The target is a DUF1311 domain-containing protein from Silanimonas sp.

Target sequence: MVRILVPLLLCAAFAPGSTSASDRQFTSCMHRAGGITLEMLNCIGQAQERAEARLATTLSKAIGSLSPSRHDSLGDAQRAWLAYRRAHCGFLADPEGGTSASLVSADCWLSLTQERVAFLDTLVDHSTVLLR

Starting nanobody binder: QVQLQESGGGLVQAGGSLRLSCAASGTTISTNAMGWYRQAPGKQREWVAGIDSDGDPFYADFVKGRFTISRDNAKNTVFLQMNSLKPEDTAVYYCNRLSIEVFDRNAPWGKGTQVTVSS

Structure prediction before any mutation:
């Protein structure tokens, strides 16, 4: 009962349809995969390629909107994040975990990449106000 | 293996225009976001413009509407139309795939194309 009042009211304050075309492609692909591990890994792999392309694009936009004095710091943060993603998702690729370990690791890569894109997009959108 | 060849540079007077080309061989670039970079004497290489795989362009703030990036995927080529050129645009211009690293020291770079803008 309490669960319905808080999150739904906040979600209703925003316009629906913030889901990207990439999110819809991924969801449709996973639905067609029907729980088959190789098909799901293929869906995740395709979404990862799109997320990597968005990451490269958004990172360039962030650099182009920041003063040169901020470039080294962002570069350090990005390198640290890349190392974290590799280590964290590599830890989740348990060699004794069978095919589910592959899915957990692939999902880790995709989720972390999408979160980074979302963060960098926020930087671009607010760079004139928040990160001077 | 992958080869990027920049061309179209030259000497031009301030206010003039140039059109740079970047032809890729050894791979197809149509699924990649591509960018132009420049390096002036004594300065670090800097990003100028990018174009995603859907053809949507975006620019560094200093461009201020003077440059237009485009792509022709059938020719595996990216272009930079530079208008209203200023002496401060003098640099060697390079193209490459956009990177998920800010300063990717290991990325393969072409020889670039020299742009010189005289006052």

Every structure and binding effect here is computed, so treat each as a presumably sensible guess rather than a measurement.

## Design 1

Claim: the p.Leu98Arg/p.Glu101Gln/p.Val102Asp/p.Phe103Leu variant binds better than the starting nanobody. Agree or disagree?

Prediction: Disagree; it is expected to bind far worse. Originally, binder Leu98 rests on target Ala56, and binder Val102 sits among target Leu59, Ile63, Leu74 and Gly75. The variant cannot be placed reliably. Putting charges on these nonpolar surfaces is a plausible cause, though four residues of the binder's CDR3 loop change together.

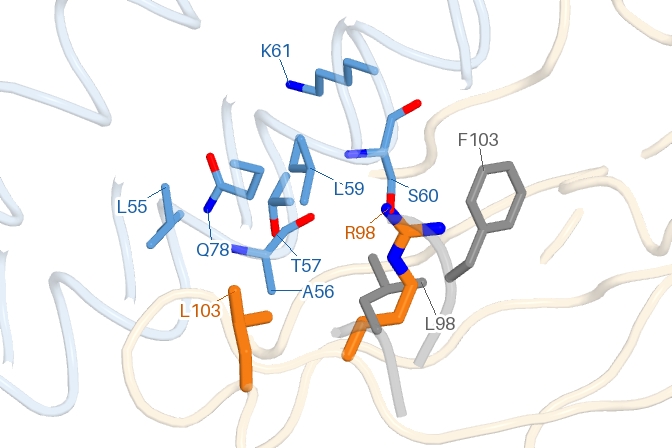
Swaps p.Leu98Arg/p.Phe103Leu are overlaid on the earlier pose near target Ala56 and Leu59, with old side chains gray, new ones orange and target residues blue. The close-ups each come from a single predicted structure, whose polar contacts are dashed; only those that persist from model to model count as bonds in the text.

## Design 2

Would the binder bind better or worse after p.Ser99Gly/p.Val102Lys?

Prediction: Far worse, apparently. Binder Ser99 only grazes target Ala56 and Leu59, while binder Val102 occupies the hydrophobic patch. No dependable complex emerges after the swaps. Lysine may suit that patch poorly, and glycine may loosen the loop.

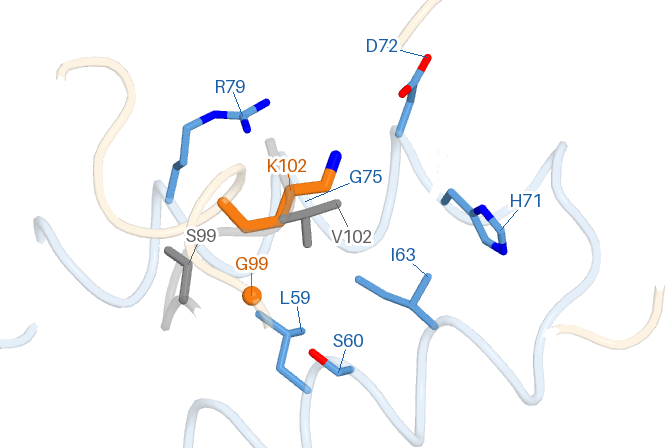
Swaps p.Ser99Gly/p.Val102Lys appear with target Leu59, Ile63 and His71.

## Design 3

Describe the change in predicted affinity resulting from p.Ile100Thr/p.Phe103Asn.

Prediction: Predicted affinity rises, and this becomes the running best. Binder Thr100 keeps the contacts with target Leu55 and Ala56 and the backbone hydrogen bond to Gln78, but gives up Leu82. Binder Asn103 loses phenylalanine's contact with target His71, while binder Glu101 gains one with target Arg79. These contacts do not clearly explain the gain.

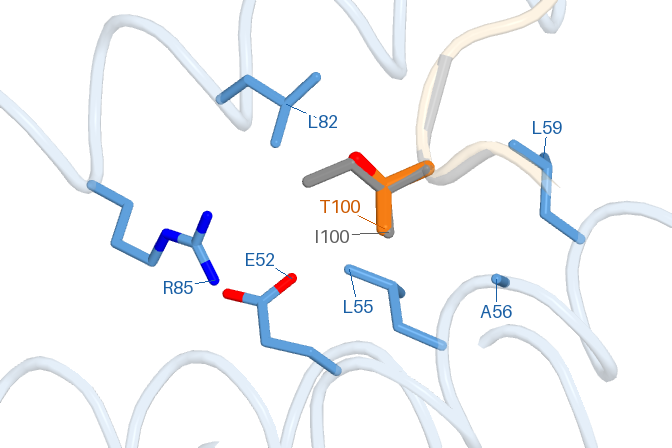
Swap p.Ile100Thr appears with target Leu55, Ala56 and Leu82.

## Design 4

Say we engineer p.Ala33Pro/p.Val102Ile into the binder. Gain, loss, or no real change in binding?

Prediction: A gain, so both swaps carry forward. In CDR1, binder Ala33 only brushes target Thr57, whereas Pro33 settles against target Ala53. Binder Ile102 keeps valine's contacts and reaches target Leu74, which valine misses in design 3. Snugger nonpolar packing at either site may help.

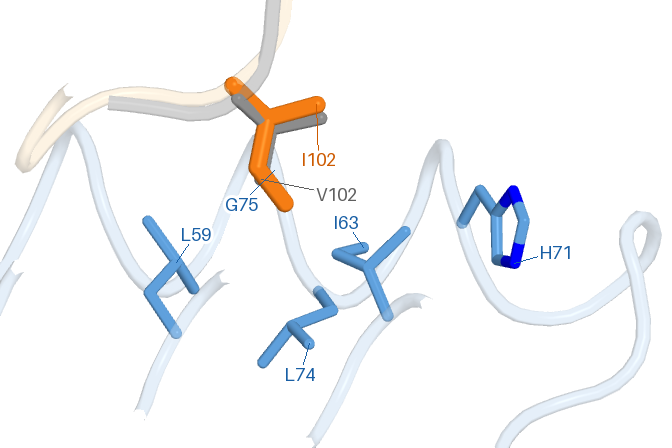
Swap p.Val102Ile appears with target Leu59, Ile63 and Leu74.

## Design 5

Claim: p.Pro33Leu/p.Asp52Gly/p.Leu98Pro/p.Ile102Glu improves on the running best. Agree or disagree?

Prediction: Disagree; modelled binding is far worse. The replaced binder residues touch target Ala53, Thr57, Ala56 and the Ile63 patch, respectively, and the new arrangement is uncertain. Glutamate may be costly to bury, and proline may distort CDR3.

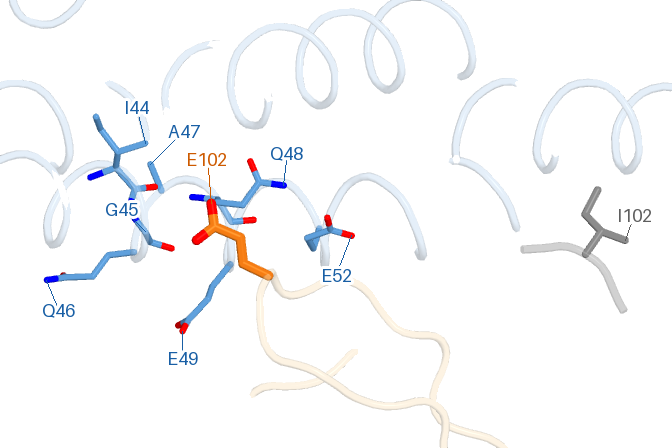
Swap p.Ile102Glu is overlaid on the earlier pose, with target Ile44, Gln48 and Glu49 drawn.

## Design 6

Would binding be better or worse after p.Pro33Tyr/p.Phe58Val/p.Ser99Trp/p.Thr100Asp?

Prediction: Much worse, it seems. In the running best, Phe58 of the binder's CDR2 lies against target Thr57 and Lys61. Valine offers less surface there, and two new aromatic rings may crowd the target helix. With no trustworthy placement, the cause stays open.

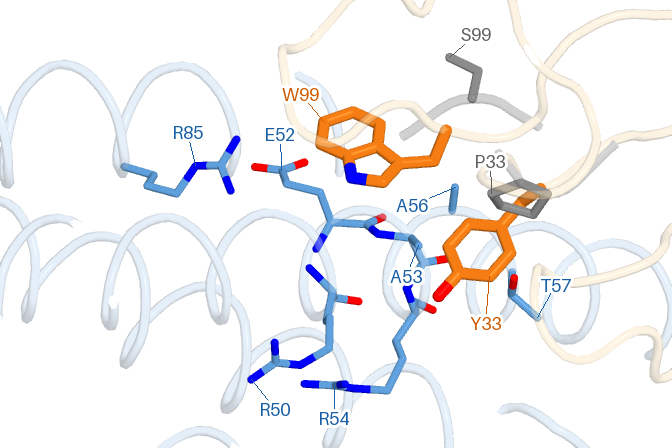
Swaps p.Pro33Tyr/p.Ser99Trp are overlaid on the earlier pose near target Ala53 and Ala56.

## Design 7

How does predicted affinity change with p.Phe58Thr/p.Ser99Lys/p.Thr100Tyr/p.Glu101Ile?

Prediction: It falls sharply. The binder gives up its Phe58 ring and also Glu101, which touches target Arg79 and Leu82. Tyrosine may be too bulky where binder Thr100 meets target Leu55 and Ala56, but the new contacts cannot be established.

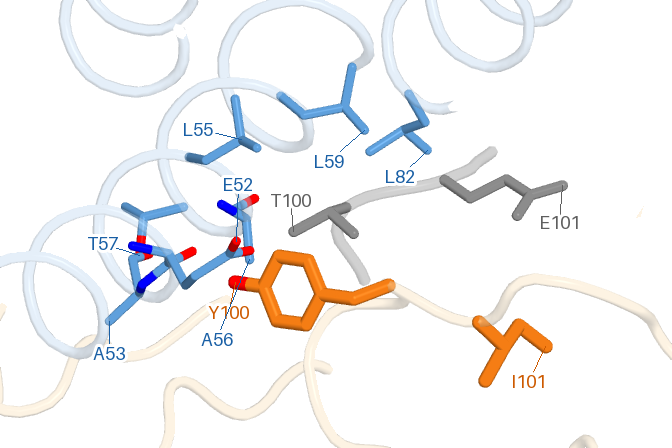
Swaps p.Thr100Tyr/p.Glu101Ile are overlaid on the earlier pose near target Leu55 and Leu82.

## Design 8

Say we introduce p.Phe58Met/p.Glu101Arg. Gain, loss, or no real change?

Prediction: A large loss, with no convincing bound arrangement. Flexible methionine may cover target Thr57 and Lys61 less well than phenylalanine, and binder Arg101 could repel target Arg79. Neither swap is tested alone.

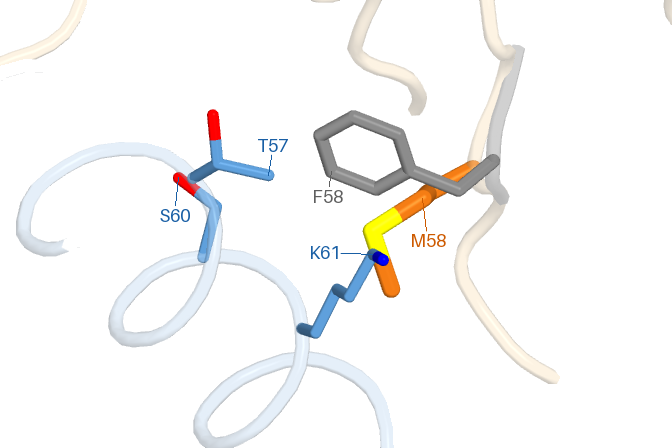
Swap p.Phe58Met is overlaid on the earlier pose near target Thr57, Ser60 and Lys61.

## Design 9

Claim: p.Asp52Glu/p.Leu98Ile/p.Ser99Asn/p.Ile102Phe beats the running best. Agree or disagree?

Prediction: Disagree; computed binding is far weaker. Binder Glu52 keeps the contact with target Thr57 and adds salt bridges to Arg54 and Lys61. However, binder Phe102 trades target Leu59 and Leu74 for His71, and binder Glu101 leaves target Leu82. The ring may fit poorly, and new salt bridges evidently do not guarantee a predicted gain.

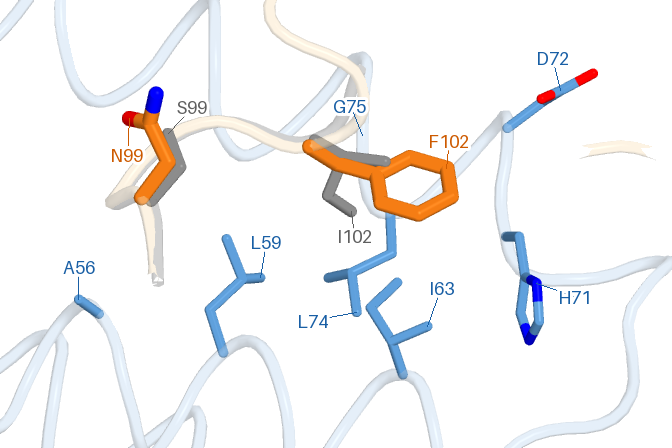
Swaps p.Ser99Asn/p.Ile102Phe appear with target Leu59, Ile63 and His71.

## Design 10

Would the binder do better or worse after p.Pro33Leu/p.Leu98Val?

Prediction: Far worse. Binder Pro33 and Leu98 cover target Ala53 and Ala56, one helical turn apart, whereas the variant finds no reliable position. Both replacements are nonpolar, which suggests that shape matters as well as hydrophobicity.

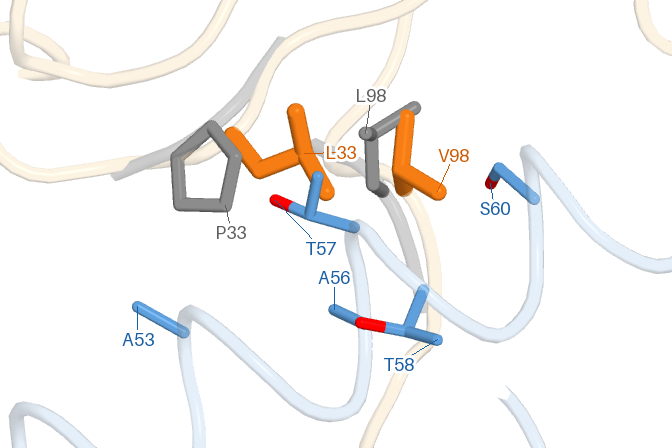
Swaps p.Pro33Leu/p.Leu98Val are overlaid on the earlier pose near target Ala53 and Ala56.

## Design 11

Describe the change in predicted affinity from p.Ser53Thr/p.Ile102Leu/p.Arg105Glu/p.Ala107Leu.

Prediction: Predicted affinity rises, and all four swaps enter the running best. Binder Leu102 keeps target Ile63 and Gly75 and gains His71, while losing Leu59, Leu74 and a backbone hydrogen bond to Arg79. Binder Glu101 also leaves target Leu82. Binder position 53 still just skims target Ala53, and binder positions 105 and 107 make no lasting contact before or after. The contacts leave this gain unexplained, and they warn against blaming design 9 on its similar losses.

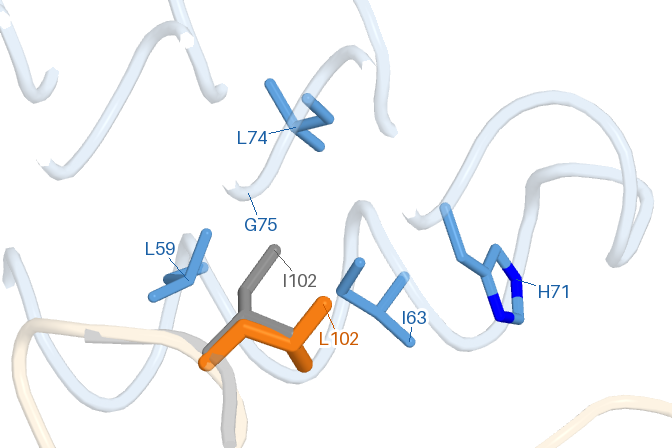
Swap p.Ile102Leu appears with target Ile63, His71 and Gly75.

## Design 12

Say we make p.Asp52Glu/p.Phe58Leu/p.Leu98Gly/p.Ser99Glu. Gain, loss, or no real change?

Prediction: A large loss, leaving the complex uncertain. Glycine removes the binder side chain that covers target Ala56, and leucine replaces the ring against target Thr57 and Lys61. Reduced packing along this helix is a likely contributor.

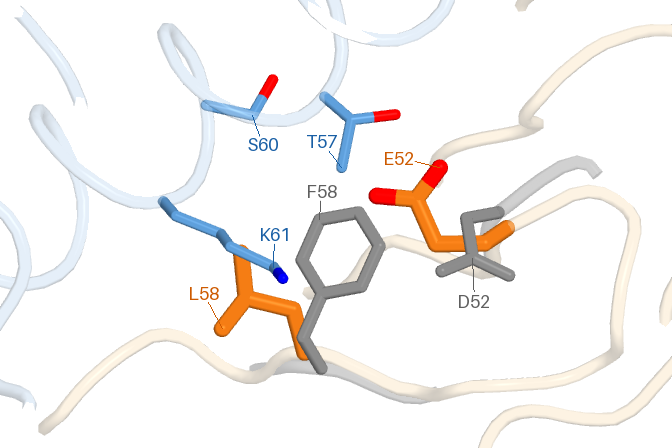
Swaps p.Asp52Glu/p.Phe58Leu are overlaid on the earlier pose near target Thr57 and Lys61.

## Design 13

Claim: p.Asp52Val/p.Thr100Met binds better than the running best. Agree or disagree?

Prediction: Disagree; it is expected to bind far worse. Binder position 52 goes from grazing target Thr57 to resting on Ala53. Binder Met100 gains target Glu52 and Leu82 but loses Ala56. The extra reach brings no overall benefit, and the contacts do not account for so large a drop.

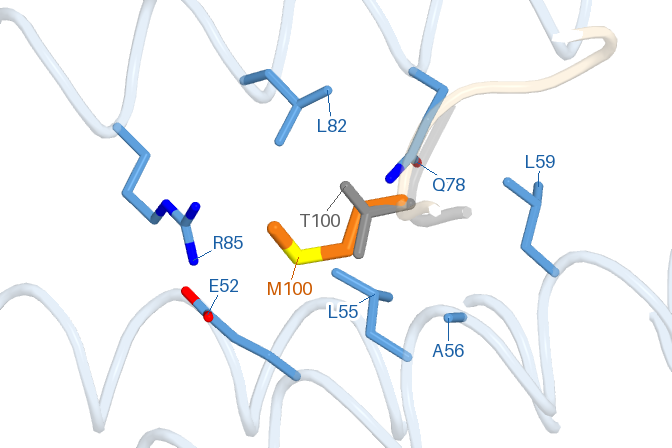
Swap p.Thr100Met appears with target Glu52, Leu55 and Leu82.

## Design 14

Would binding be better or worse after p.Pro33Ala/p.Phe58Tyr?

Prediction: Far worse, apparently. Binder Tyr58 retains the contacts with target Thr57 and Lys61, but binder Ala33 hardly reaches target Ala53. Losing proline's packing or rigidity may be responsible, although tyrosine's hydroxyl could also matter.

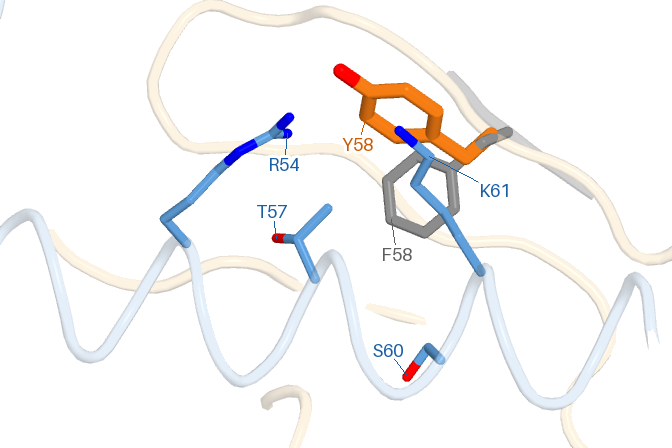
Swap p.Phe58Tyr appears with target Thr57 and Lys61.

## Design 15

What happens to predicted affinity with p.Thr100Ile/p.Asn106Ser?

Prediction: It holds about steady, and the running best stays. Binder Ile100 keeps threonine's contacts and regains target Leu82, while binder position 106 has no steady partner either way. Both beta-branched residues seem acceptable at 100, hinting that the gain in design 3 may owe more to p.Phe103Asn.

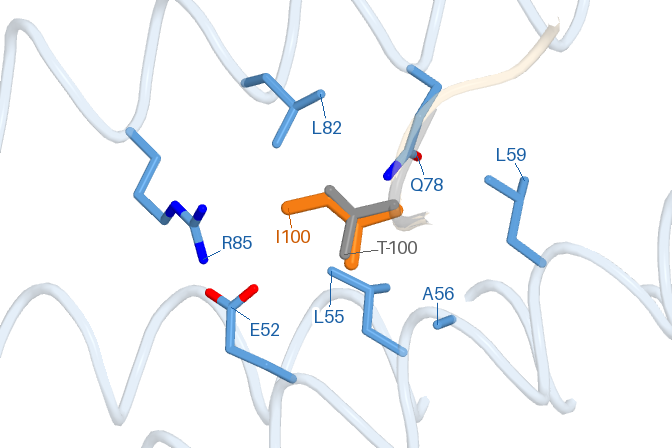
Swap p.Thr100Ile appears with target Leu55, Gln78 and Leu82.

## Design 16

Say we engineer in p.Pro33Ala/p.Asn103Asp. Gain, loss, or no real change?

Prediction: A large loss. Binder Ala33 again loosens the contact with target Ala53, and neither residue at binder position 103 holds the target. Together with design 14, this points toward proline's importance, though the added charge cannot be ruled out.

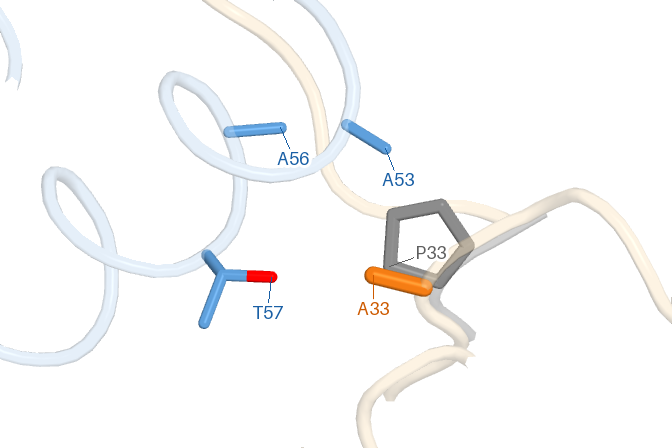
Swap p.Pro33Ala appears with target Ala53, Ala56 and Thr57.

## Design 17

Claim: p.Asp52Phe/p.Leu98Val improves on the running best. Agree or disagree?

Prediction: Disagree; modelled binding is far worse. Binder Phe52 engages target Glu49, Arg50 and Ala53, while the shorter binder Val98 only skims target Ala53 and Ala56. The nanobody shifts, and its framework Trp47 leaves target Ser60 and Gly64 for Thr57. The new ring may pull the binder out of register.

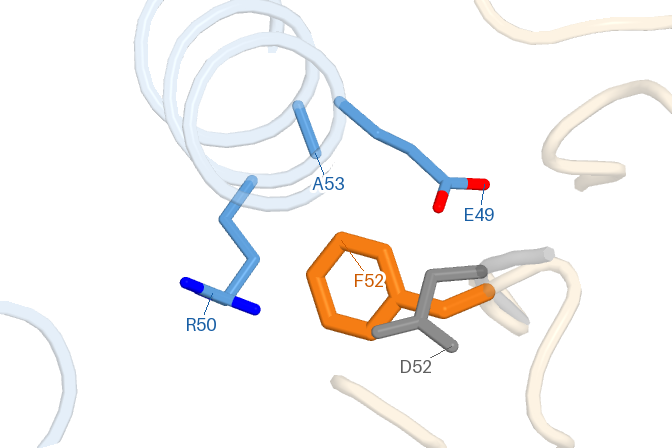
Swap p.Asp52Phe appears near target Glu49, Arg50 and Ala53, with the old binder overlaid on the new pose.

## What the predictions favor

The overall best is design 11, predicted to bind far better than the start. It carries p.Ala33Pro/p.Ser53Thr/p.Ile100Thr/p.Val102Leu/p.Phe103Asn/p.Arg105Glu/p.Ala107Leu.

Final sequence: QVQLQESGGGLVQAGGSLRLSCAASGTTISTNPMGWYRQAPGKQREWVAGIDTDGDPFYADFVKGRFTISRDNAKNTVFLQMNSLKPEDTAVYYCNRLSTELNDENLPWGKGTQVTVSS

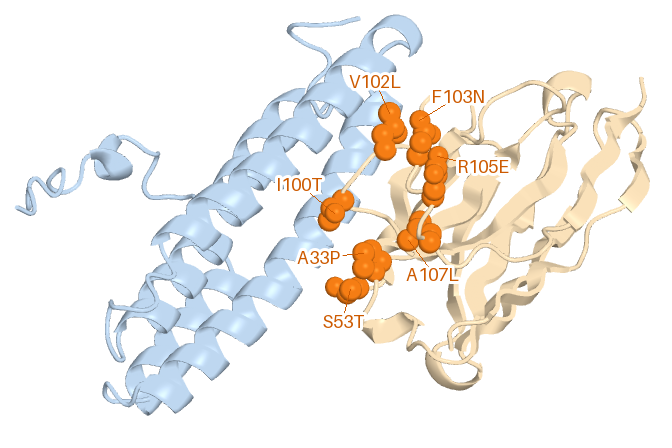
The final complex shows the target in pale blue and the binder in pale orange, with side chains that differ from the start as orange spheres.

The predictions favor closely fitted, mostly nonpolar packing along the target's helices. Binder Pro33 and Leu98 cover target Ala53 and Ala56, and binder Phe58 lies against target Thr57 and Lys61. In the binder's framework, Trp47 covers target Ser60 and Gly64, and Asp61 forms a backbone hydrogen bond with that glycine; neither is varied here.

Binder position 100 suits threonine or isoleucine, with its backbone bonded to target Gln78. Binder position 102 suits a branched aliphatic side chain, such as leucine or isoleucine, beside target Ile63 and Gly75.

Because the swaps come in groups, the warnings are inferences. The predictions argue against charges at binder positions 98 to 100 or 102, against long or aromatic side chains at 100 or 102, and against replacing binder Pro33, Asp52, Phe58 or Leu98, even with similar residues.